Q: What chemical problem does this site pose? The target is a Nitrosopumilus output domain-containing protein from Thermoprotei, possibly just one domain of it, and the binder is a nanobody.

Target: MSRSASLVKRKLEVIYEKFINLQGADFERVLQFHMSLRNIKNVKEVFVKEPLKFKEAFIDIFGEAAWYIMLDVLKNICRKAGIEEKMLEELFGLNRNEKEGDILQNI

Starting binder: QVQLQESGGGLVQAGGSLRLSCAASGSTESENIRGWYRQAPGKQRELLASIYQFGSTKYADSVKDRFTISRDNAKNTVYLQINSLKPEDTAVYYCNSAGFARWRPFIDYWGQGTQVTVSS

Backbone model:
């Protein structure tokens, strides 16, 4: 694993733990129950290693509006922790690249 | 302040069926997920079935061929049809309502539970 990829995983772990601390243990337990129905054994691991898969499952469970609420909370966590918010946009599918991201796919 | 009221449990012979109901009262605007769980003595609570905001459903593998979750939005009620019951289905059955509110932390609610007892 490259140093840059390891740093990103470390940042996502910190972000996840702070997010769960804000939402509470009951939230993580309920989320894990529903993720298990989707064959996701470890919610934190999917968030860190497969953020797009986490986003898709989260939306399937709680809906798209809830995802954007979560994303706003994650961005605030980044600001307070000195982590660049742009990293979240890139990892969760708002990144503009050669494929022109999700925006063009929705047009 | 959502209140959940389960009903429809009882004693039934193996091979029989029951329809469990979970009526919700109070605010339902933050409610995105309705689910049925069960807990047998000495075991951990397990999620059996869930219905999501757009009507999709998911089931635990152990029950997917025998149980069906449904929703009546007019009555604010979810149902669990439980068929081909086995003694191992004996448990307290709980409904849960869970979701994100727009400007508040995650909240979930549980009913008091309804006993299902399957005799052989």
């Amino acid at each position: 694993m490259s140093r840059s990829a390891s740093l990103v995983k470390r940042k996502l772990e910190v972000i996840y733990e702070k997010f769960i601390n804000l939402q509470g243990a009951d939230f993580e337990r309920v989320l894990q129950f529903h993720m298990s129905l989707r064959n996701i054994k470890n919610v934190k691991e999917v968030f860190v290693k497969e953020p797009l898969k986490f986003k898709e499952a989260f939306i399937d469970i709680f809906g798209e509006a809830a995802w954007y609420i979560m994303l706003d909370v994650l961005k605030n966590i980044c600001r307070k922790a000195g982590i660049e918010e742009k990293m979240l946009e890139e990892l969760f599918g708002l990144n503009r690249n050669e494929k022109e991201g999700d925006i063009l796919q929705n047009i | 302040q959502v209140q959940l009221q389960e009903s429809g449990g009882g004693l039934v012979q193996a091979g029989g069926s029951l329809r469990l109901s979970c009526a919700a009262s109070g605010s339902t605007e933050s409610e995105n997920i309705r689910g049925w769980y069960r807990q047998a003595p000495g075991k951990q609570r397990e999620l059996l079935a869930s219905i999501y905001q757009f009507g999709s459903t998911k089931y635990a593998d152990s029950v997917k061929d025998r149980f069906t979750i449904s929703r009546d939005n007019a009555k604010n009620t979810v149902y669990l049809q439980i068929n081909s019951l086995k003694p191992e289905d004996t448990a307290v059955y709980y409904c849960n309502s869970a979701g994100f509110a727009r400007w508040r932390p995650f909240i979930d609610y549980w009913g008091q539970g309804t006993q299902v007892t399957v005799s052989s």

A: The site is mostly helical and mixes greasy side chains, such as Phe27, Val30 and Phe62, with polar or charged ones, such as Asp26, His34 and Arg38. A binder has to cover the first kind while accommodating the second. Every structure and binding effect here is computed from a model's assessment of the interface, not measured. Numbering runs sequentially along each chain, with no antibody scheme.

Q: Does p.Ile33Leu + p.Lys58Glu give better affinity than the starting sequence has?

A: No, predicted affinity is much poorer. In the parent sequence, binder Ile33 in CDR1 rests against target His34, Ile61 and Phe62, and Lys58 in CDR2 against target Leu37 and Arg38. The variant has no reliable placement, and the two edits cannot be judged separately.

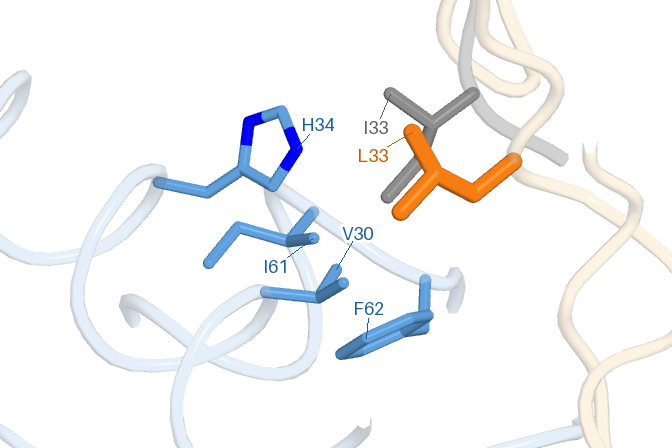
The p.Ile33Leu edit, with the old side chain gray, the new one orange, and target Val30, His34, Ile61 and Phe62 blue. In every panel, a dashed line is a polar contact in that particular model; the text follows the consensus of the predictions, so the two can differ.

Q: Rank p.Lys58Ile against the parent sequence: which binds more strongly?

A: The parent sequence, by a wide predicted margin. Branched isoleucine may substitute poorly for lysine's long, flexible chain along target Leu37 and Arg38, but the variant's placement is too uncertain to show this.

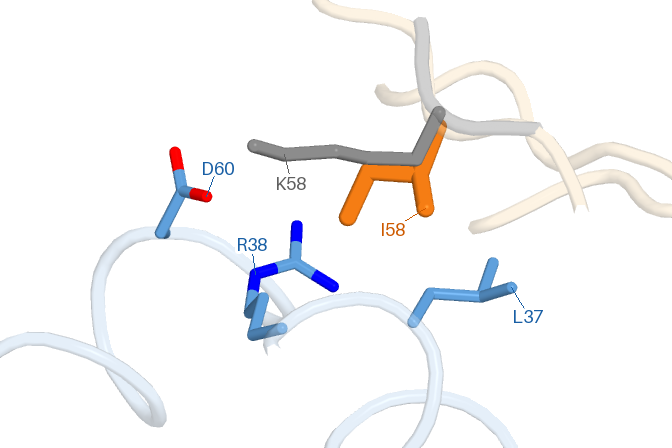
The p.Lys58Ile variant laid onto the earlier pose, beside target Leu37, Arg38 and Asp60.

Q: Would you expect p.Asp108Thr to loosen the hold?

A: No, it is predicted to tighten it. Binder Asp108 in CDR3 puts a negative charge near target Asp26, whereas neutral threonine simply sits against that residue. Relief of repulsion is the likely benefit, and the edit joins the parent sequence.

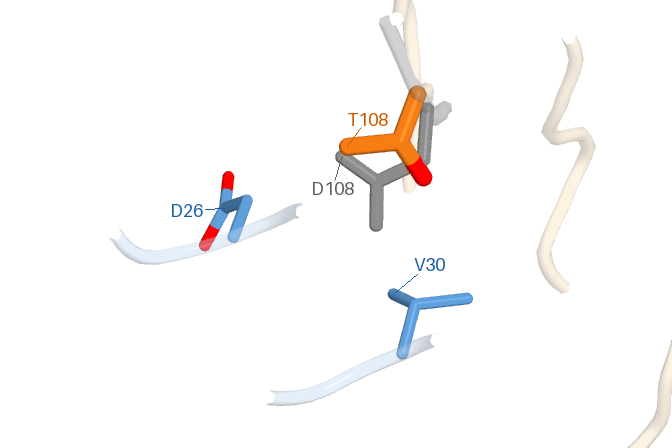
The p.Asp108Thr edit with target Asp26 and Val30.

Q: Does p.Ala98His + p.Ala101Pro improve affinity?

A: No, modelled affinity falls sharply. In CDR3, histidine presses on target Val30, which alanine only grazes, while position 101 stays at the fringe of target Ile69. Framework Tyr37 loses target Phe33, and framework Leu47 loses target His34 and Leu37, suggesting that the altered loop disturbs how the binder sits.

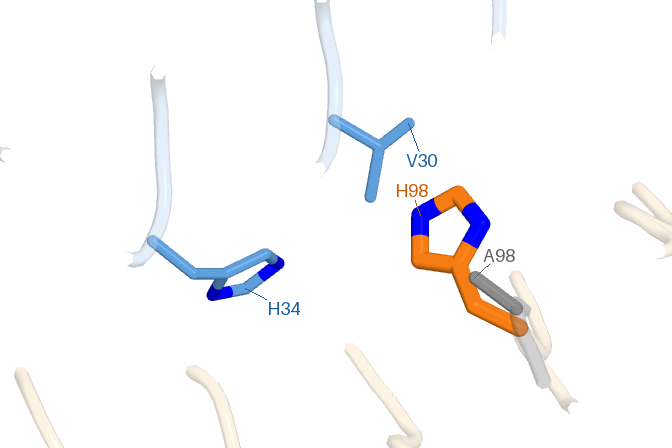
The p.Ala98His edit with target Val30 and His34.

Q: Which binds more strongly, p.Lys58Asn + p.Phe100Met or the parent sequence?

A: The parent sequence is predicted to be far stronger. Asn58 hardly reaches target Leu37 and Arg38, and binder Tyr52 stops leaning on Arg38. In CDR3, Phe100 meets target Phe27, Phe58, Phe62 and Ala66, but methionine meets only Ala66 and Ile69. Either edit could be responsible.

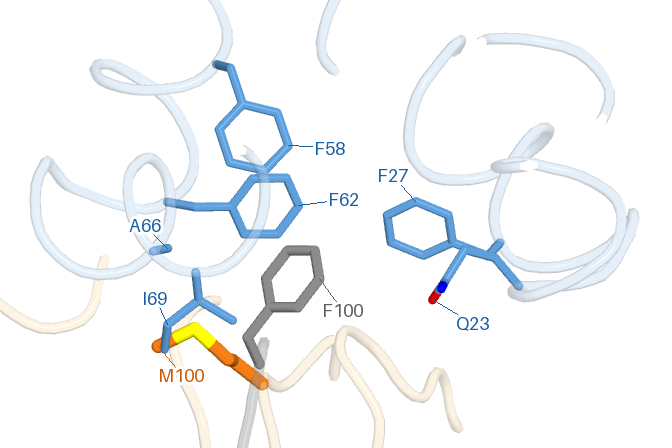
The p.Phe100Met edit with target Phe27, Phe58, Phe62, Ala66 and Ile69.

Q: Would p.Phe100Thr loosen the hold?

A: Yes, the computed hold loosens. Threonine keeps target Ala66 but misses the phenylalanines, and a new contact between binder Pro105 and target Ile69 does not compensate. Since methionine misses them too, this cluster seems to suit an aromatic ring.

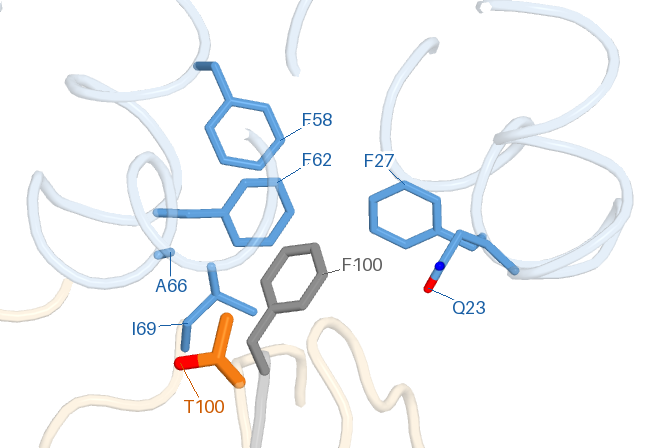
The p.Phe100Thr edit with target Phe27, Phe58, Phe62 and Ala66.

Q: Does p.Tyr52Glu + p.Ala98Ile give better affinity?

A: No, predicted affinity is far poorer. Tyr52 in CDR2 hydrogen-bonds to target His34 and Arg38. Glutamate keeps the His34 bond and forms a salt bridge with Arg38, while Ile98 reaches target Phe27 and Val30. However, the binder shifts, and its Tyr37 loses target Phe33 as its Leu47 loses target His34 and Leu37. The lost framework packing may outweigh the gains.

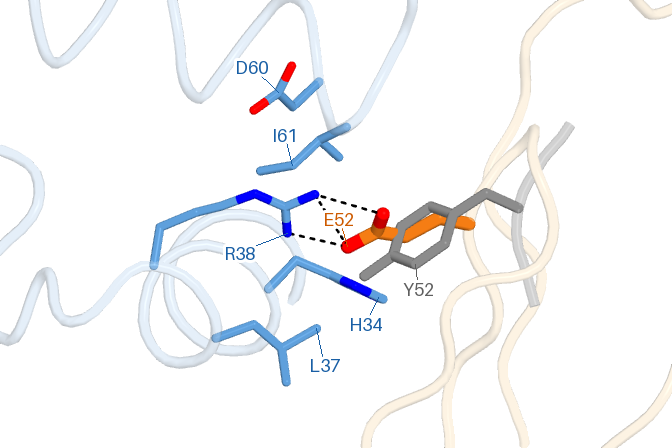
The p.Tyr52Glu edit with target His34, Arg38 and Ile61.

Q: How does p.Trp103His + p.Pro105Gly rank against the parent sequence?

A: The variant appears stronger in the prediction, so both CDR3 edits carry forward. Neither residue at 103 touches the target consistently. Pro105 skims target Leu22 and Gln23, and glycine skims only Gln23. These contacts do not explain the gain, though a more flexible loop might.

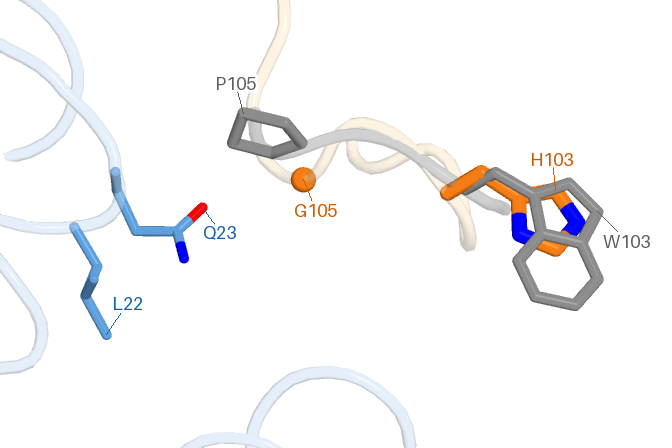
The p.Trp103His + p.Pro105Gly edits with target Leu22 and Gln23.

Q: Would you expect p.Phe106Leu to loosen the hold?

A: Yes, it loosens in the model. Leucine retains this CDR3 position's contacts with target Phe27, Val30 and Phe62, but the backbone hydrogen bond to target Gln23 disappears, and binder Ile33 loses target His34. The ring may help position the loop as well as fill space.

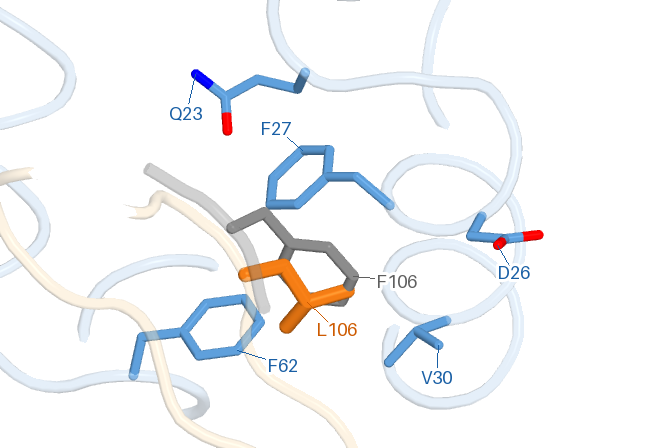
The p.Phe106Leu edit with target Gln23, Phe27, Val30 and Phe62.

Q: Does p.Lys58Ile + p.Ala98Leu raise affinity?

A: No, computed affinity is poorer. Ile58 keeps target Leu37 but loses Arg38, while Leu98 reaches target Phe27 and Phe62. Among other rearrangements, binder Ile33 leaves target His34 and Ile61, and binder Tyr52 trades its His34 hydrogen bond for one to the Ile61 backbone. Extra contact at 98 again accompanies losses elsewhere, though no step isolates it.

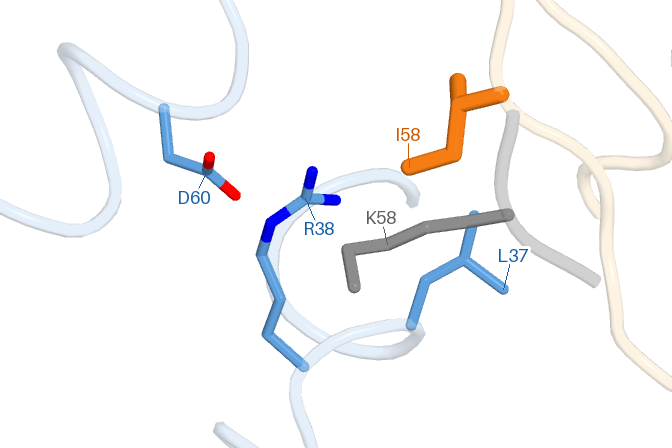
The p.Lys58Ile edit with target Leu37, Arg38 and Asp60.

Q: Rank p.Tyr52Thr against the parent sequence: which is stronger?

A: The parent sequence is predicted to bind more strongly. Threonine loses the hydrogen bonds to target His34 and Arg38 and only brushes Arg38, Asp60 and Ile61. It has a hydroxyl, but probably lacks the reach and packing surface of tyrosine's ring.

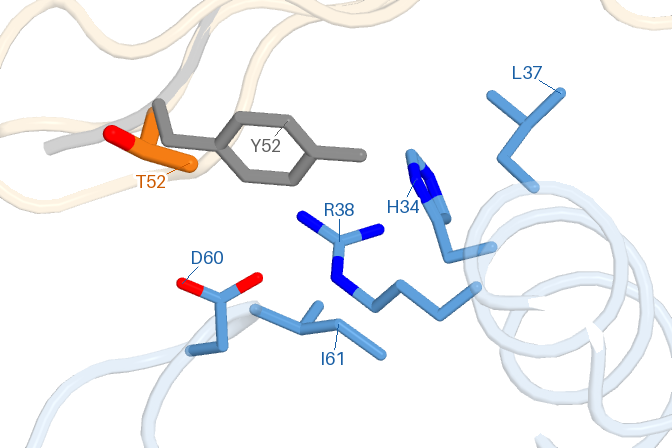
The p.Tyr52Thr edit with target His34, Arg38, Asp60 and Ile61.

Q: Would p.Thr108Tyr loosen the hold?

A: Yes, a looser hold is predicted. Tyrosine stays against target Asp26 and adds a hydrogen bond to it, but binder Ile33 loses target His34. The smaller threonine may be easier to accommodate, so an added hydrogen bond need not be a net gain.

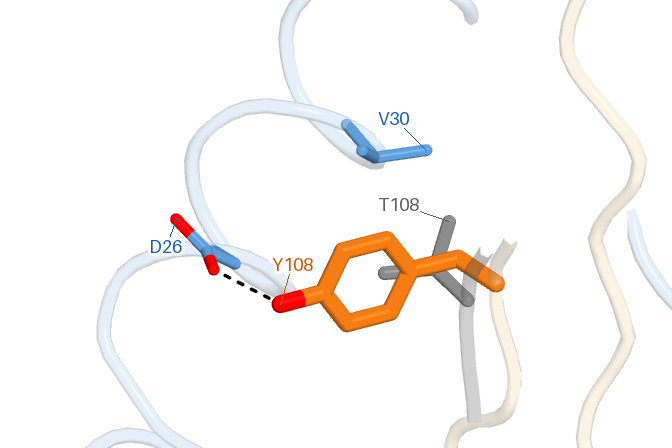
The p.Thr108Tyr edit with target Asp26 and Val30.

Q: Does p.Tyr59Phe + p.Ile107Arg give better affinity?

A: No, predicted affinity is about equal, and the parent sequence stays. Either ring at 59 in CDR2 just grazes target Leu37, and neither residue at 107 in CDR3 makes lasting contact. Binder Arg102 gains target Ile69 while binder Ile33 loses target His34, with little apparent net effect.

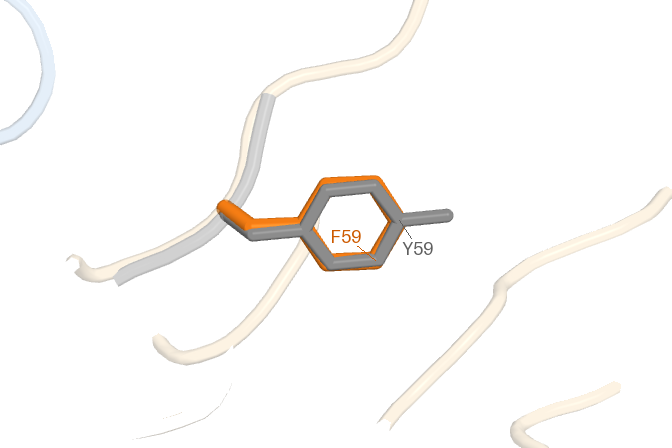
The p.Tyr59Phe edit, with no target residue near enough to draw.

Q: Which binds more strongly, p.Ile33Phe + p.Ala101Val or the parent sequence?

A: The variant is predicted to be stronger and becomes the parent sequence. Binder Phe33 keeps target His34, Ile61 and Phe62 and adds Val30. Binder Asn32 now lies against target Phe62 and hydrogen-bonds to its backbone, and binder Tyr37 bonds to target His34. Val101, like alanine, scarcely meets target Ile69. Fuller packing by the ring is plausible, but this step does not separate the edits.

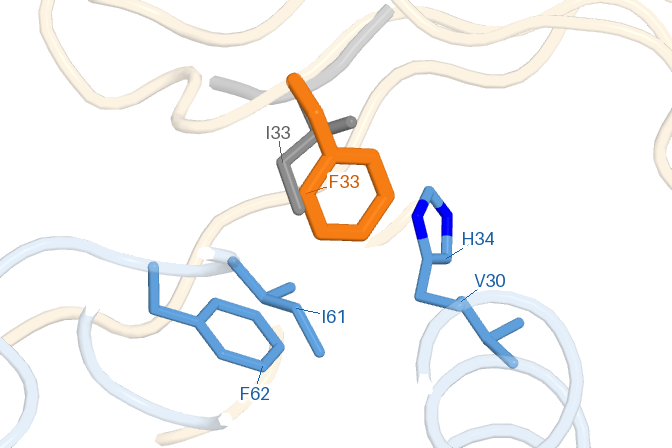
The p.Ile33Phe edit with target Val30, His34, Ile61 and Phe62.

Q: Would you expect p.Tyr52Phe + p.Thr108Trp to loosen the hold?

A: Yes, the modelled hold loosens greatly, and the binder sits differently. Position 52 leaves target His34, Arg38 and Ile61 for Tyr68 and Asp72, and position 108 leaves target Asp26 for target Ala65, Ile69 and Ile107. The missing hydroxyl, the added bulk or both may disfavor the earlier arrangement.

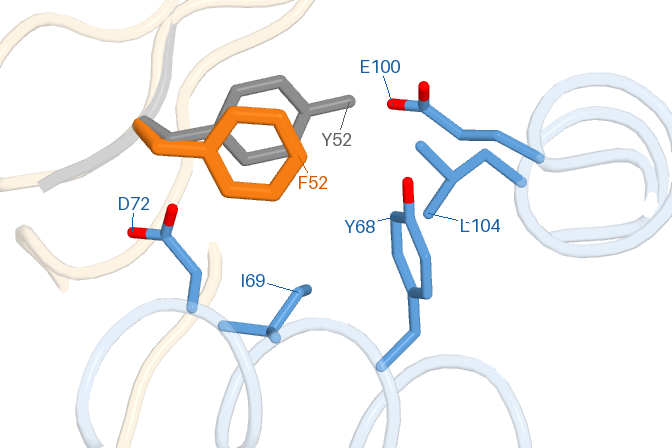
The p.Tyr52Phe edit, with the old binder laid onto the new pose near target Tyr68, Ile69 and Asp72.

Q: Does p.Gly99Tyr + p.Phe106Leu improve affinity?

A: No, expected affinity is much poorer. Gly99 in CDR3 lightly touches target Phe62, whereas tyrosine finds no stable partner. Leu106 again lacks the backbone bond to target Gln23 and also loses Asp26. Hydrogen bonds from binder Tyr37 to target His34 and from binder Gln53 to the target Phe62 backbone vanish too, suggesting disruption beyond the loop.

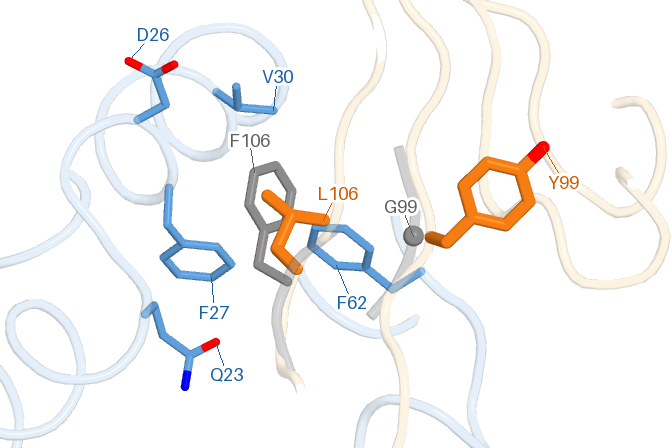
The p.Gly99Tyr + p.Phe106Leu edits with target Gln23, Asp26, Phe27, Val30 and Phe62.

Q: How does p.Tyr59Val rank against the parent sequence?

A: They look equivalent in the prediction, and the edit is not kept. Valine, like tyrosine, only skims target Leu37, so the ring seems dispensable. Binder Gln53 loses its bond to the target Phe62 backbone at no evident cost.

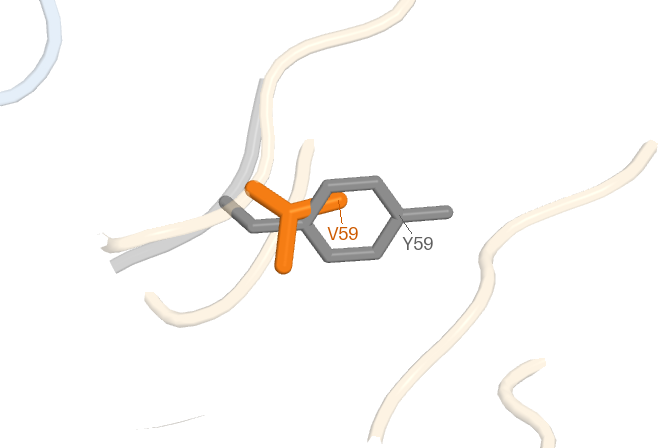
The p.Tyr59Val edit, with no target residue near enough to draw.

Q: Would p.Tyr59Asp loosen the hold?

A: No, the predicted hold is about unchanged, and the parent sequence stays. Aspartate also remains at the edge of target Leu37. The same Gln53 bond is lost, and binder Lys58 no longer brings its positive charge near target Arg38. Position 59 seems too peripheral for its chemistry to matter much.

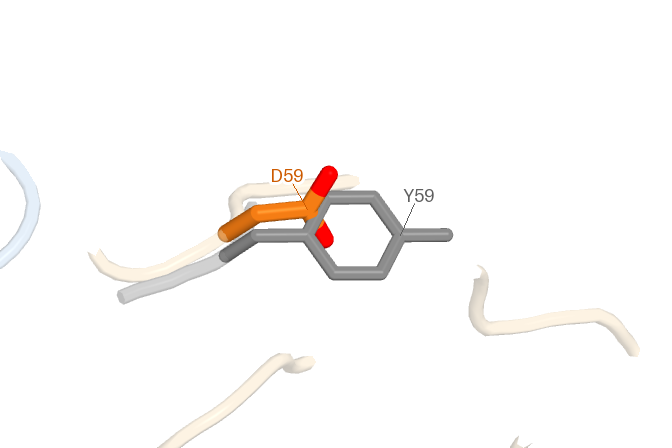
The p.Tyr59Asp edit, with no target residue near enough to draw.

Q: Does p.Gly99Asp give better affinity?

A: No, computed affinity is far poorer. Aspartate loses glycine's light touch on target Phe62 and finds no steady replacement. Binder Phe100 leaves target Phe27, and the Gln53 bond goes too. Together with the tyrosine variant, this suggests that the loop needs glycine's small size or backbone freedom here.

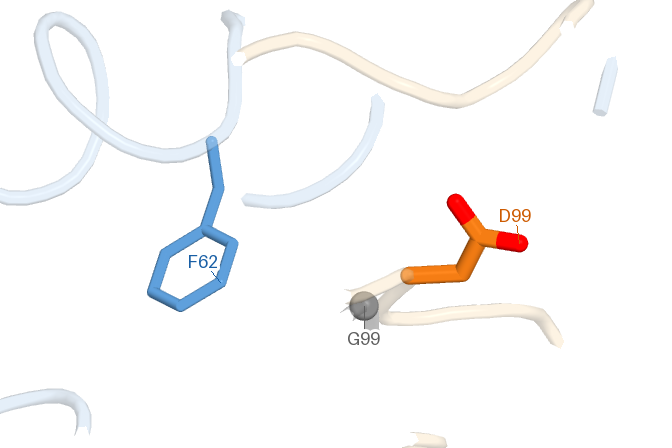
The p.Gly99Asp edit with target Phe62.

Q: Which design is best overall?

A: The one carrying p.Ile33Phe + p.Ala101Val + p.Trp103His + p.Pro105Gly + p.Asp108Thr. It is predicted to bind far better than the start, and its interface is modelled with confidence.

Final binder: QVQLQESGGGLVQAGGSLRLSCAASGSTESENFRGWYRQAPGKQRELLASIYQFGSTKYADSVKDRFTISRDNAKNTVYLQINSLKPEDTAVYYCNSAGFVRHRGFITYWGQGTQVTVSS

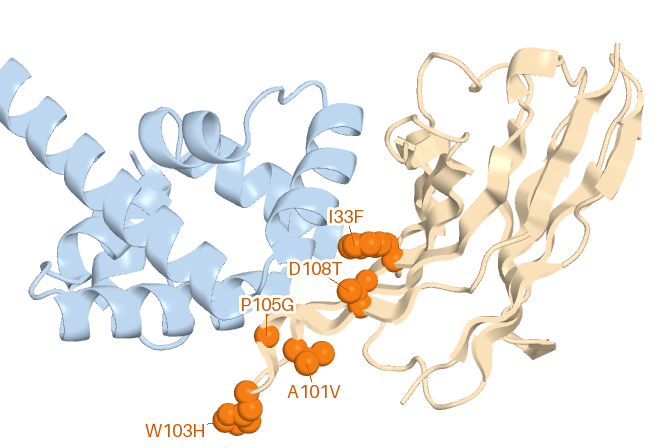
The whole final complex, with the target pale blue, the binder pale orange and side chains that differ from the start as orange spheres.

Q: What does this target want from a binder?

A: The predictions favor aromatic rings over its hydrophobic surface. Binder Phe100 sits among target Phe19, Phe27, Phe58 and Phe62, and binder Phe106 covers target Phe27, Val30 and Phe62. Binder Phe33, introduced only alongside Val101, spans target Val30, His34, Ile61 and Phe62.

At the polar positions, they favor binder Tyr52 bonding to target His34 and Arg38, the long Lys58 lying along target Leu37 and Arg38, and a small, neutral Thr108 beside target Asp26. Within CDR3, they favor keeping Gly99 and pairing His103 with Gly105, while binder position 59 in CDR2 tolerates varied side chains.

They disfavor a negative charge or a bulky ring at 108, removing the rings at 52, 100 or 106, and adding a side chain at 99. Variants that enlarge position 98 also fare poorly, though always with another edit. New contacts seem a poor bargain when they cost framework Tyr37 and Leu47 their packing against target Phe33, His34 and Leu37.